Q: The target is the small ribosomal subunit protein uS19c, shown as a sequence that may cover just one domain: MSRSLKKIPFISLSLLTKIEKMNKIGSNRNIIITWSRSSTILPLMVGYTFAVYNGREHIPLLISDQMIGYKLGEFVQTRVYLGHTKTDKKSKR

The starting nanobody, numbered sequentially along its chain, is: QVQLQESGGGLVQAGGSLRLSCAASGTISSDYIMGWYRQAPGKERELVAGINSYGRTFYADSVKGRFTISRDNAKNTVYLQMNSLKPEDTAVYYCAVRELNPNRPREAYRYWGQGTQVTVSS

Predicted structure:
């Protein structure tokens, strides 16, 4: 019938605080810097750009509505140069 | 497929200004970041400024207050207004687009322009 629900999705409190500050101040000029790859993407994050750490640098990532429920780290692969050789760009694009 | 055409680079004296343009042709998804990176000789490429499809902007600390990114909503064109230029801003500037693949949101597409040289003389 239904799957068991194991736990509430994790989100870093420091990340929530950053988003609330940006909304309160009305700032559209800041990227949200985070190391919290394990934080769950929530609806209030949609439309912001996050700088998500990949093990070497922070990668800019736009949060869209189809990403809600996934973790930030799922959209930023860890580390160096692998994407160049394994990306779809070797296809006819 | 997205193609990016940069313009506006050149030689300018310190304290001067330049305006870079990047026109995107082809189809871009509704969810993207357009922006500028730069690479000086012997250095790693660095993010300079960007604007996402929701209109939110961001800047490297080294250019805040001097550079302004903007977008013409009708043209898929972004501009980088560079004021108070310093010799340290000398680099090849690359336009870049990162867009989400709607069928595979974990696999973003990334496109680069050919680069335009900006040289700031003292």
């Amino acid at each position: 019938m239904s799957r068991s629900l194991k736990k509430i999705p994790f989100i870093s409190l420091s990340l929530l605080t950053k988003i609330e500050k940006m909304n309160k101040i009305g700032s559209n000029r800041n990227i949200i810097i985070t190391w919290s790859r394990s934080s769950t993407i929530l609806p209030l994050m949609v439309g912001y750009t996050f700088a998500v750490y990949n093990g070497r640098e922070h990668i800019p990532l736009l949060i869209s509505d189809q990403m809600i429920g996934y973790k930030l780290g799922e959209f930023v692969q860890t580390r160096v140069y692998l994407g160049h050789t394994k990306t779809d760009k070797k296809s006819k694009r | 497929q997205v193609q990016l055409q940069e313009s506006g680079g050149g030689l300018v004296q310190a304290g001067g200004s330049l305006r870079l343009s990047c026109a995107a042709s082809g189809t871009i998804s509704s969810d993207y970041i357009m922006g500028w990176y730069r690479q000086a000789p012997g250095k790693e490429r660095e993010l300079v400024a960007g604007i996402n499809s929701y209109g939110r902007t961001f800047y490297a600390d080294s250019v805040k207050g001097r550079f302004t990114i903007s977008r013409d909503n009708a043209k898929n064109t972004v501009y980088l207004q560079m004021n108070s230029l310093k010799p340290e801003d000398t680099a090849v500037y690359y336009c870049a687009v990162r867009e989400l693949n709607p069928n595979r949101p974990r696999e973003a597409y990334r496109y680069w322009g050919q680069g335009t040289q900006v040289t700031v003389s003292s």

A: All structures and outcomes here come from computational prediction rather than measurement, so real binding may differ.

Q: The first variant changes the binder's Thr57 to Glu and Tyr59 to Glu, both in CDR2. Thr57 makes backbone hydrogen bonds with the target's Asn28 and Asn30, and Tyr59 grazes the target's Arg29. What happens?

A: Predicted binding is stronger, and this becomes the running best. Both glutamates form salt bridges with Arg29, so negative charge probably suits this target loop. Since the substitutions come together, neither can be credited alone.

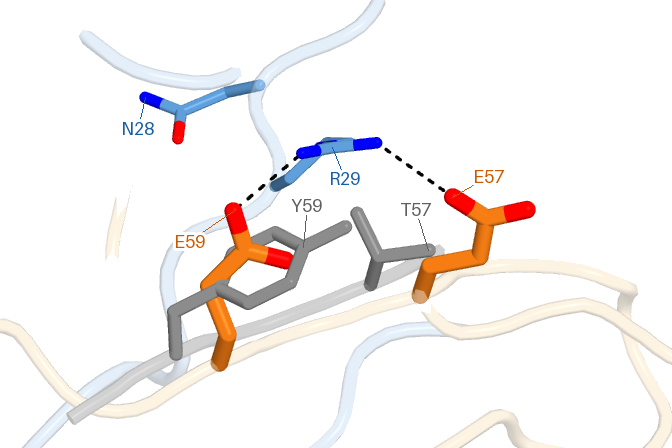
Thr57 to Glu and Tyr59 to Glu near the target's Asn28 and Arg29, with old side chains gray, new ones orange and target residues blue. In every panel, a dashed line is a polar contact in that particular model; the text follows the consensus of the predictions, so the two can differ.

Q: Phe58, between those glutamates, rests against the target's Ile31 and Thr49. What about Phe58 to Thr?

A: The calculation disfavors it, so Phe58 stays. Threonine reaches the same residues, but its small, partly polar side chain probably covers them less well than a nonpolar ring.

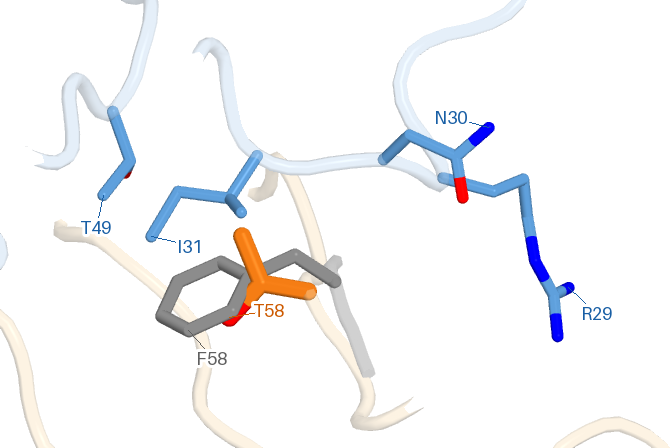
Phe58 to Thr beside the target's Asn30, Ile31 and Thr49.

Q: Asn52 in CDR2 hydrogen bonds to the target's Thr49 and Gly47 backbone, and lies against its Leu62. How does Asn52 to Tyr fare?

A: Predicted binding is far weaker, and the variant is dropped. No reliable pose emerges. A bulky ring probably cannot fit where the compact amide bonds to the target strand.

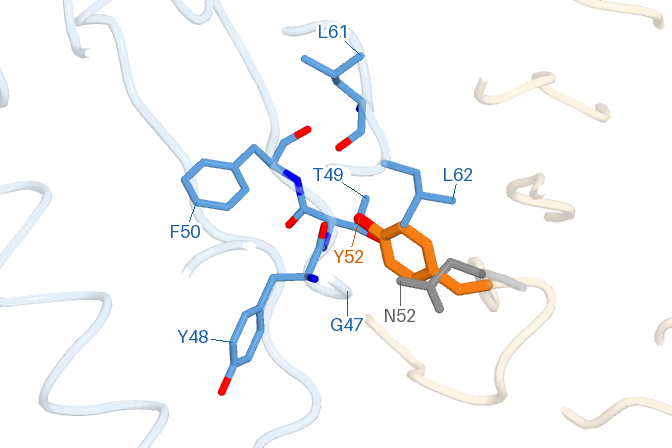
Asn52 to Tyr, laid onto the earlier pose, with the target's Gly47, Thr49 and Leu62.

Q: Next come Ile33 to Met in CDR1 and Arg98 to Pro in CDR3. Ile33 sits against the target's Thr49, Pro60, Leu61 and Leu62. Arg98 touches the target's Ile59 and hydrogen bonds to the backbone of its Pro60 and Phe75.

A: The pair is predicted to be strongly deleterious, and neither is kept. The binder cannot be placed with confidence. Proline cannot donate arginine's hydrogen bonds and may distort CDR3, while methionine may fit the strand surface poorly. Either or both could be responsible.

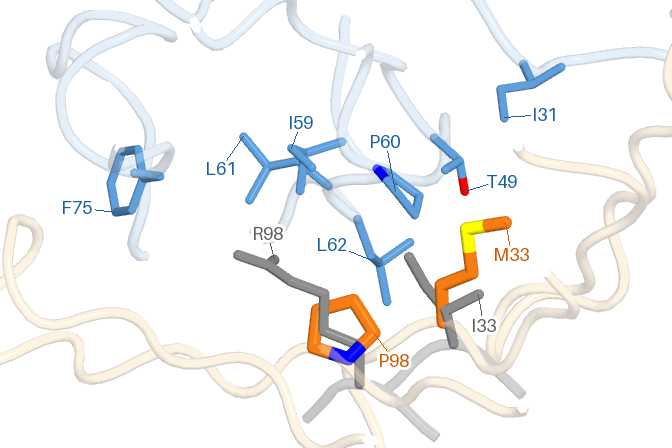
Ile33 to Met and Arg98 to Pro among the target's Thr49, Ile59, Pro60, Leu62 and Phe75.

Q: And Ile33 to Tyr alone, at that same patch of the target's Thr49 and Pro60 through Leu62?

A: It is heavily disfavored by the calculation and is discarded. The binding arrangement is again uncertain. The likely trouble is a long, rigid ring in a space sized for a smaller aliphatic side chain.

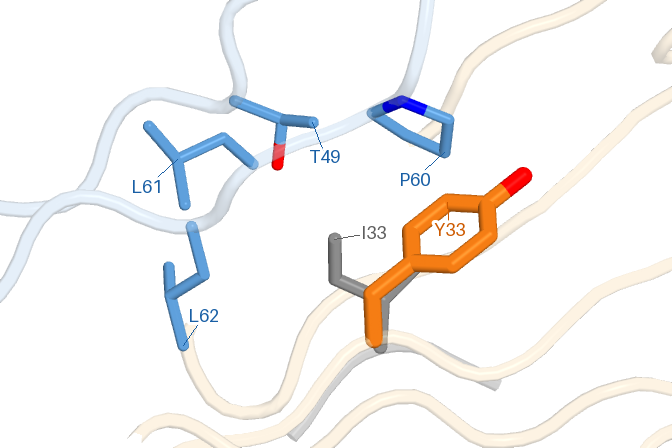
Ile33 to Tyr facing the target's Thr49, Pro60, Leu61 and Leu62.

Q: Pro105 in CDR3 only brushes the target's Gln66 and Phe75. What does Pro105 to Ser do?

A: It is predicted to be neutral, and the running best keeps proline. Serine settles against Gln66. Elsewhere, the binder's Leu4, Asp31 and Arg110 gain hydrogen bonds to the target's Ser91, Gln66 and Thr87, respectively. These bring no net benefit, so extra contacts alone need not make a better design.

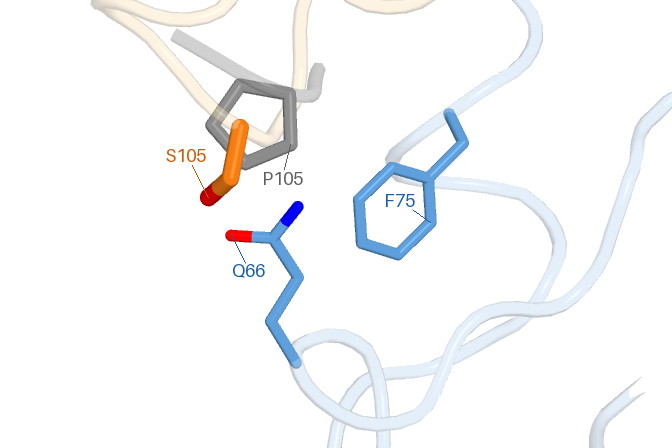
Pro105 to Ser near the target's Gln66 and Phe75.

Q: Tyr54 in CDR2 lies across the target's Val46, Gly47 and Leu62. What follows from Tyr54 to Val?

A: Predicted binding is much weaker, so Tyr54 remains. The variant yields no trustworthy complex. Valine is hydrophobic but probably too short to span this patch, where glycine's lack of a side chain leaves room for a flat ring.

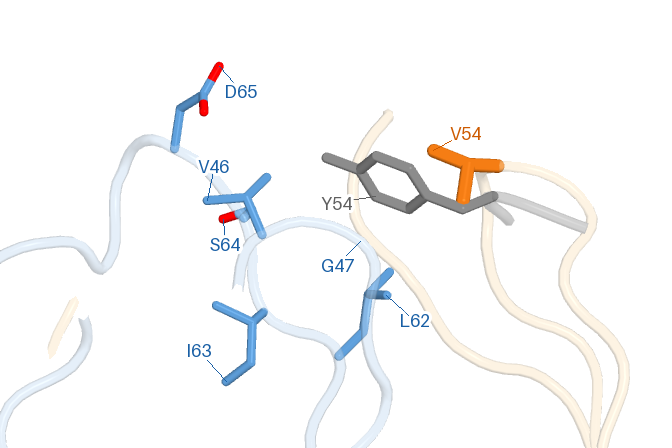
Tyr54 to Val by the target's Val46, Gly47 and Leu62.

Q: Tyr32 in CDR1 makes only glancing contact with the target's Leu62. How about Tyr32 to Leu?

A: The substitution is predicted to be severely deleterious and is set aside. No convincing pose is found, which such a light contact does not explain. Tyr32 may support the shape of the binder's own loops.

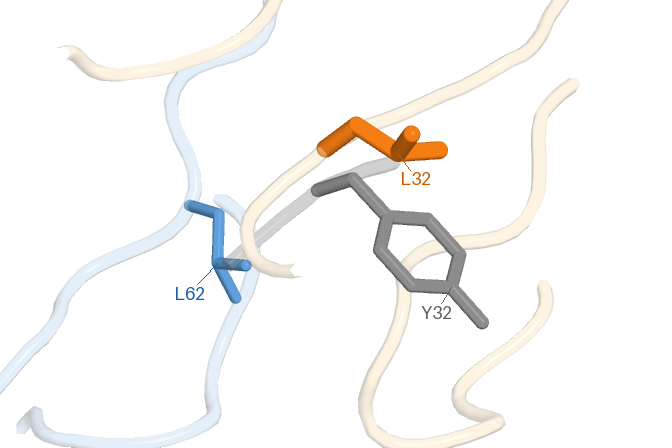
Tyr32 to Leu near the target's Leu62.

Q: Back at Phe58, against the target's Ile31 and Thr49, what does Phe58 to Tyr give?

A: Predicted binding is weaker, and phenylalanine is retained. Tyrosine touches the same residues, so the contacts show no clear cause. Its hydroxyl may be awkward to accommodate on this partly nonpolar surface.

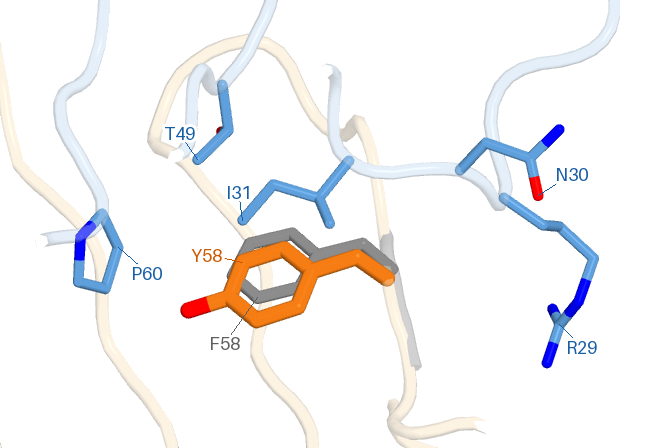
Phe58 to Tyr next to the target's Asn30, Ile31 and Thr49.

Q: What if the ring covering the target's Val46, Gly47 and Leu62 gives way to something small and polar, with Tyr54 to Ser?

A: The calculation strongly disfavors this, and it is not carried forward. The binder has no dependable placement. Neither valine's hydrophobicity nor serine's hydroxyl stands in for tyrosine, which suggests that the broad ring is what matters.

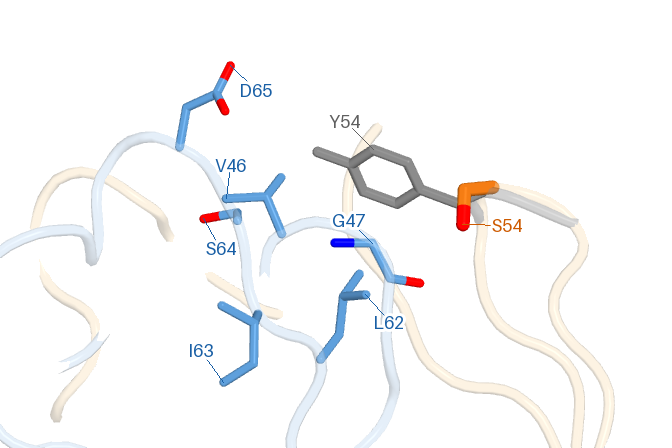
Tyr54 to Ser, laid onto the earlier pose, with the target's Val46, Gly47 and Leu62.

Q: Phe58 to Trp enlarges the ring that meets the target's Ile31 and Thr49. How does that compare?

A: Predicted binding is about the same, so the running best stands. The binder adopts a different pose, however, with Trp58 against the target's Val46 and Gly47. The tie therefore does not show that tryptophan fits phenylalanine's original site.

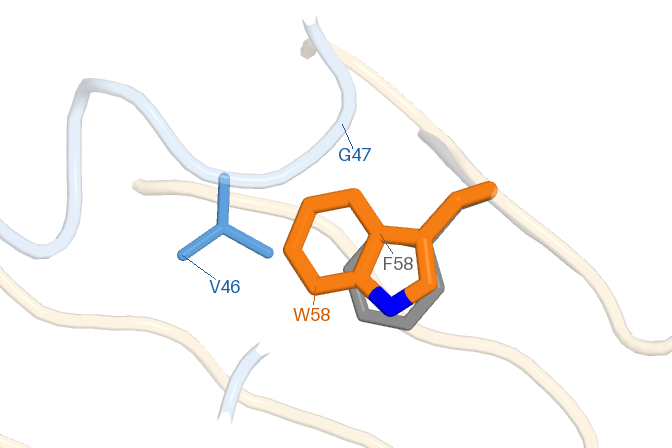
Phe58 to Trp, with the old binder laid onto the new pose, near the target's Val46 and Gly47.

Q: Ile33 to Leu keeps the size of the side chain touching the target's Thr49, Pro60, Leu61 and Leu62. What is the result?

A: It is favored by the calculation and joins the glutamates in the running best. Leu33 keeps Thr49, Pro60 and Leu61 but leaves Leu62. The binder's Asp31 now rests against the target's Ser64, while its Arg98 loses touch with the target's Ile59. Branching farther from the backbone may let CDR1 seat more comfortably without the bulk of a ring.

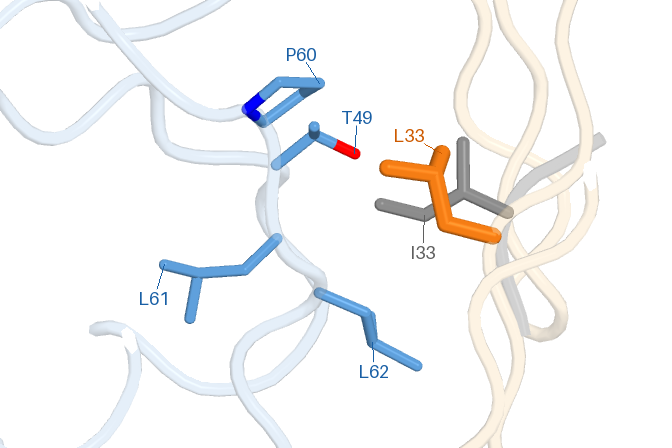
Ile33 to Leu against the target's Thr49, Pro60, Leu61 and Leu62.

Q: Arg110 in CDR3 has no consistent contact with the target. What comes of Arg110 to Tyr?

A: This one is predicted to be beneficial, and the running best takes it up. Tyr110 just reaches the target's Ile59, and the binder's Leu100 shifts from the target's Met67 to Gln66. So faint a contact explains little. The gain may come from a change in how CDR3 sits, or from removing a positive charge near a generally basic target.

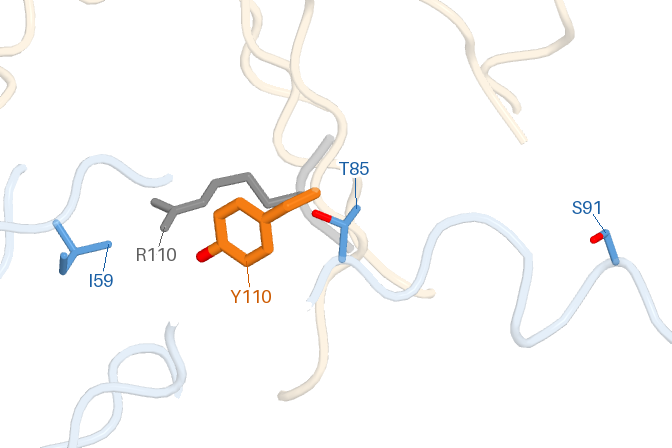
Arg110 to Tyr with the target's Ile59, Thr85 and Ser91.

Q: Arg56 in CDR2 hydrogen bonds to the target's Gly47 backbone and to its Tyr48, and also lies along that tyrosine. What about Arg56 to Asn?

A: Predicted binding is far weaker, so arginine stays. Asn56 touches the target's Asn28 instead, probably being too short to bond with the strand. The binder's Tyr37 gains contact with the target's Pro60, but its Asp31 loses a hydrogen bond to the target's Ser64, and its Glu57 no longer nestles against the target's Arg29.

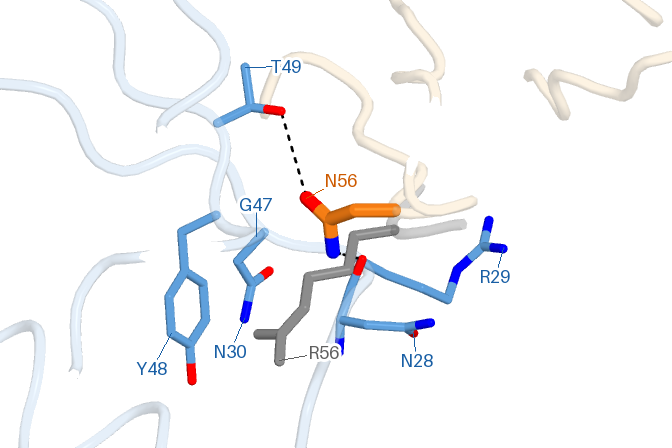
Arg56 to Asn among the target's Asn28, Gly47 and Tyr48.

Q: Tyr110 to Phe removes the hydroxyl from the ring that skims the target's Ile59. Does that matter?

A: The calculation disfavors it, and Tyr110 is kept. Phe110 makes no lasting contact with the target. The binder's Leu33 and Arg98 both lose the target's Leu61, although Arg98 gains a hydrogen bond to the target's Pro60 backbone, and the binder's Leu100 returns from Gln66 to Met67. Phenylalanine is also uncharged, so losing arginine's charge seems an incomplete explanation for tyrosine's advantage. The hydroxyl may help position CDR3.

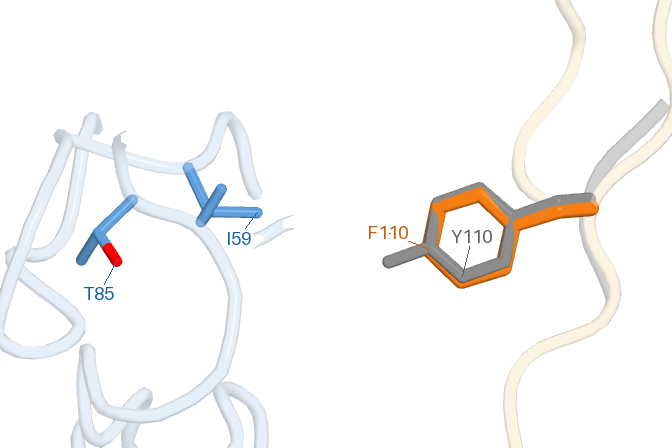
Tyr110 to Phe near the target's Ile59 and Thr85.

Q: With Leu33 and Tyr110 in place, Phe58 touches the target's Asn30, Ile31 and Thr49. How does Phe58 to Tyr do in this setting?

A: Once more it is predicted to be deleterious and is left out. Tyr58 keeps Ile31 and Thr49 but loses Asn30, while the binder's Leu100 picks up the target's Met67. The same outcome in both backgrounds suggests that the hydroxyl is unwelcome here.

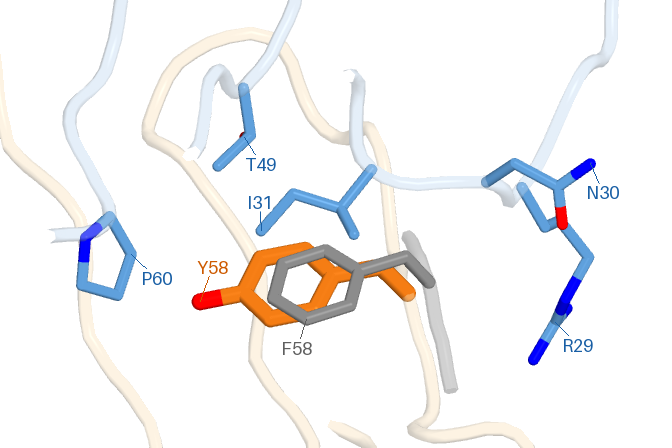
Phe58 to Tyr alongside the target's Asn30, Ile31 and Thr49.

Q: Leu33 contacts the target's Thr49, Pro60 and Leu61. What happens with Leu33 to Ile, which restores the starting residue?

A: Predicted binding is weaker, so leucine remains. Ile33 regains the target's Leu62, but the binder's Arg98 loses the target's Leu61. The binder's Asp31 gives up its hydrogen bond to the target's Ser64, and also its closeness to the like-charged Asp65 there. Leucine's advantage appears to lie in how it lets the surrounding residues settle.

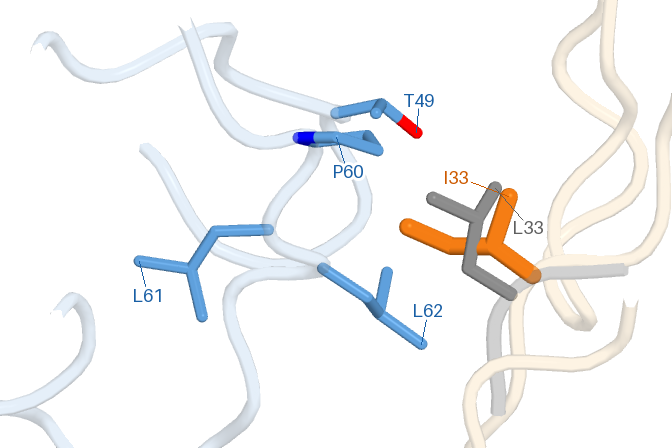
Leu33 to Ile against the target's Thr49, Pro60, Leu61 and Leu62.

Q: Which design is best overall?

A: It is the one combining Ile33 to Leu, Thr57 to Glu, Tyr59 to Glu and Arg110 to Tyr. Its predicted binding is far stronger than that of the starting nanobody, though the modelled interface is only moderately confident.

Its sequence is: QVQLQESGGGLVQAGGSLRLSCAASGTISSDYLMGWYRQAPGKERELVAGINSYGREFEADSVKGRFTISRDNAKNTVYLQMNSLKPEDTAVYYCAVRELNPNRPREAYYYWGQGTQVTVSS

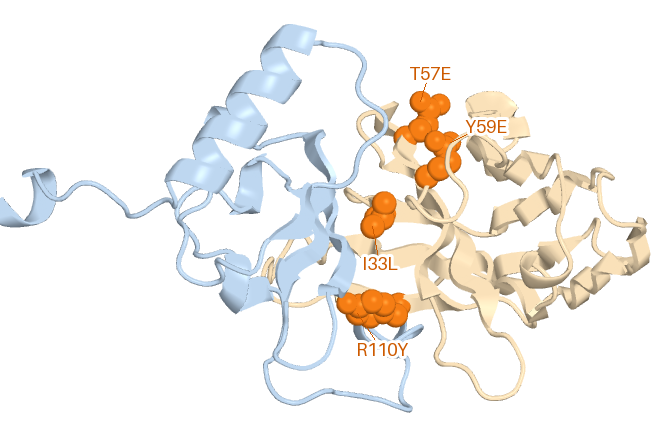
The whole final complex, with the target pale blue, the binder pale orange and the side chains that differ from the start as orange spheres.

Q: What does this target want from a binder?

A: The predictions favor a close fit by CDR1 and CDR2 to the target strands around Gly47 to Thr49 and Pro60 to Leu62. On the binder, that means a medium aliphatic side chain at 33, preferably leucine, a compact hydrogen-bonding amide at 52, a broad aromatic ring at 54, arginine's long reach at 56 and a nonpolar phenyl ring at 58. The acidic pair at 57 and 59 complements the target's Arg29.

Tyrosine is preferred at binder positions 32 and 110, despite little direct contact. In the modelled complex, the binder's Arg98 bonds to the target's Phe75 backbone and its Arg106 forms a salt bridge with the target's Glu74, though neither is tested alone. Position 105 tolerates serine.

The calculation argues against tyrosine at 33 or 52, small residues at 54, asparagine at 56, leucine at 32, and Met33 together with Pro98. It also disfavors, less severely, threonine or tyrosine at 58 and phenylalanine at 110.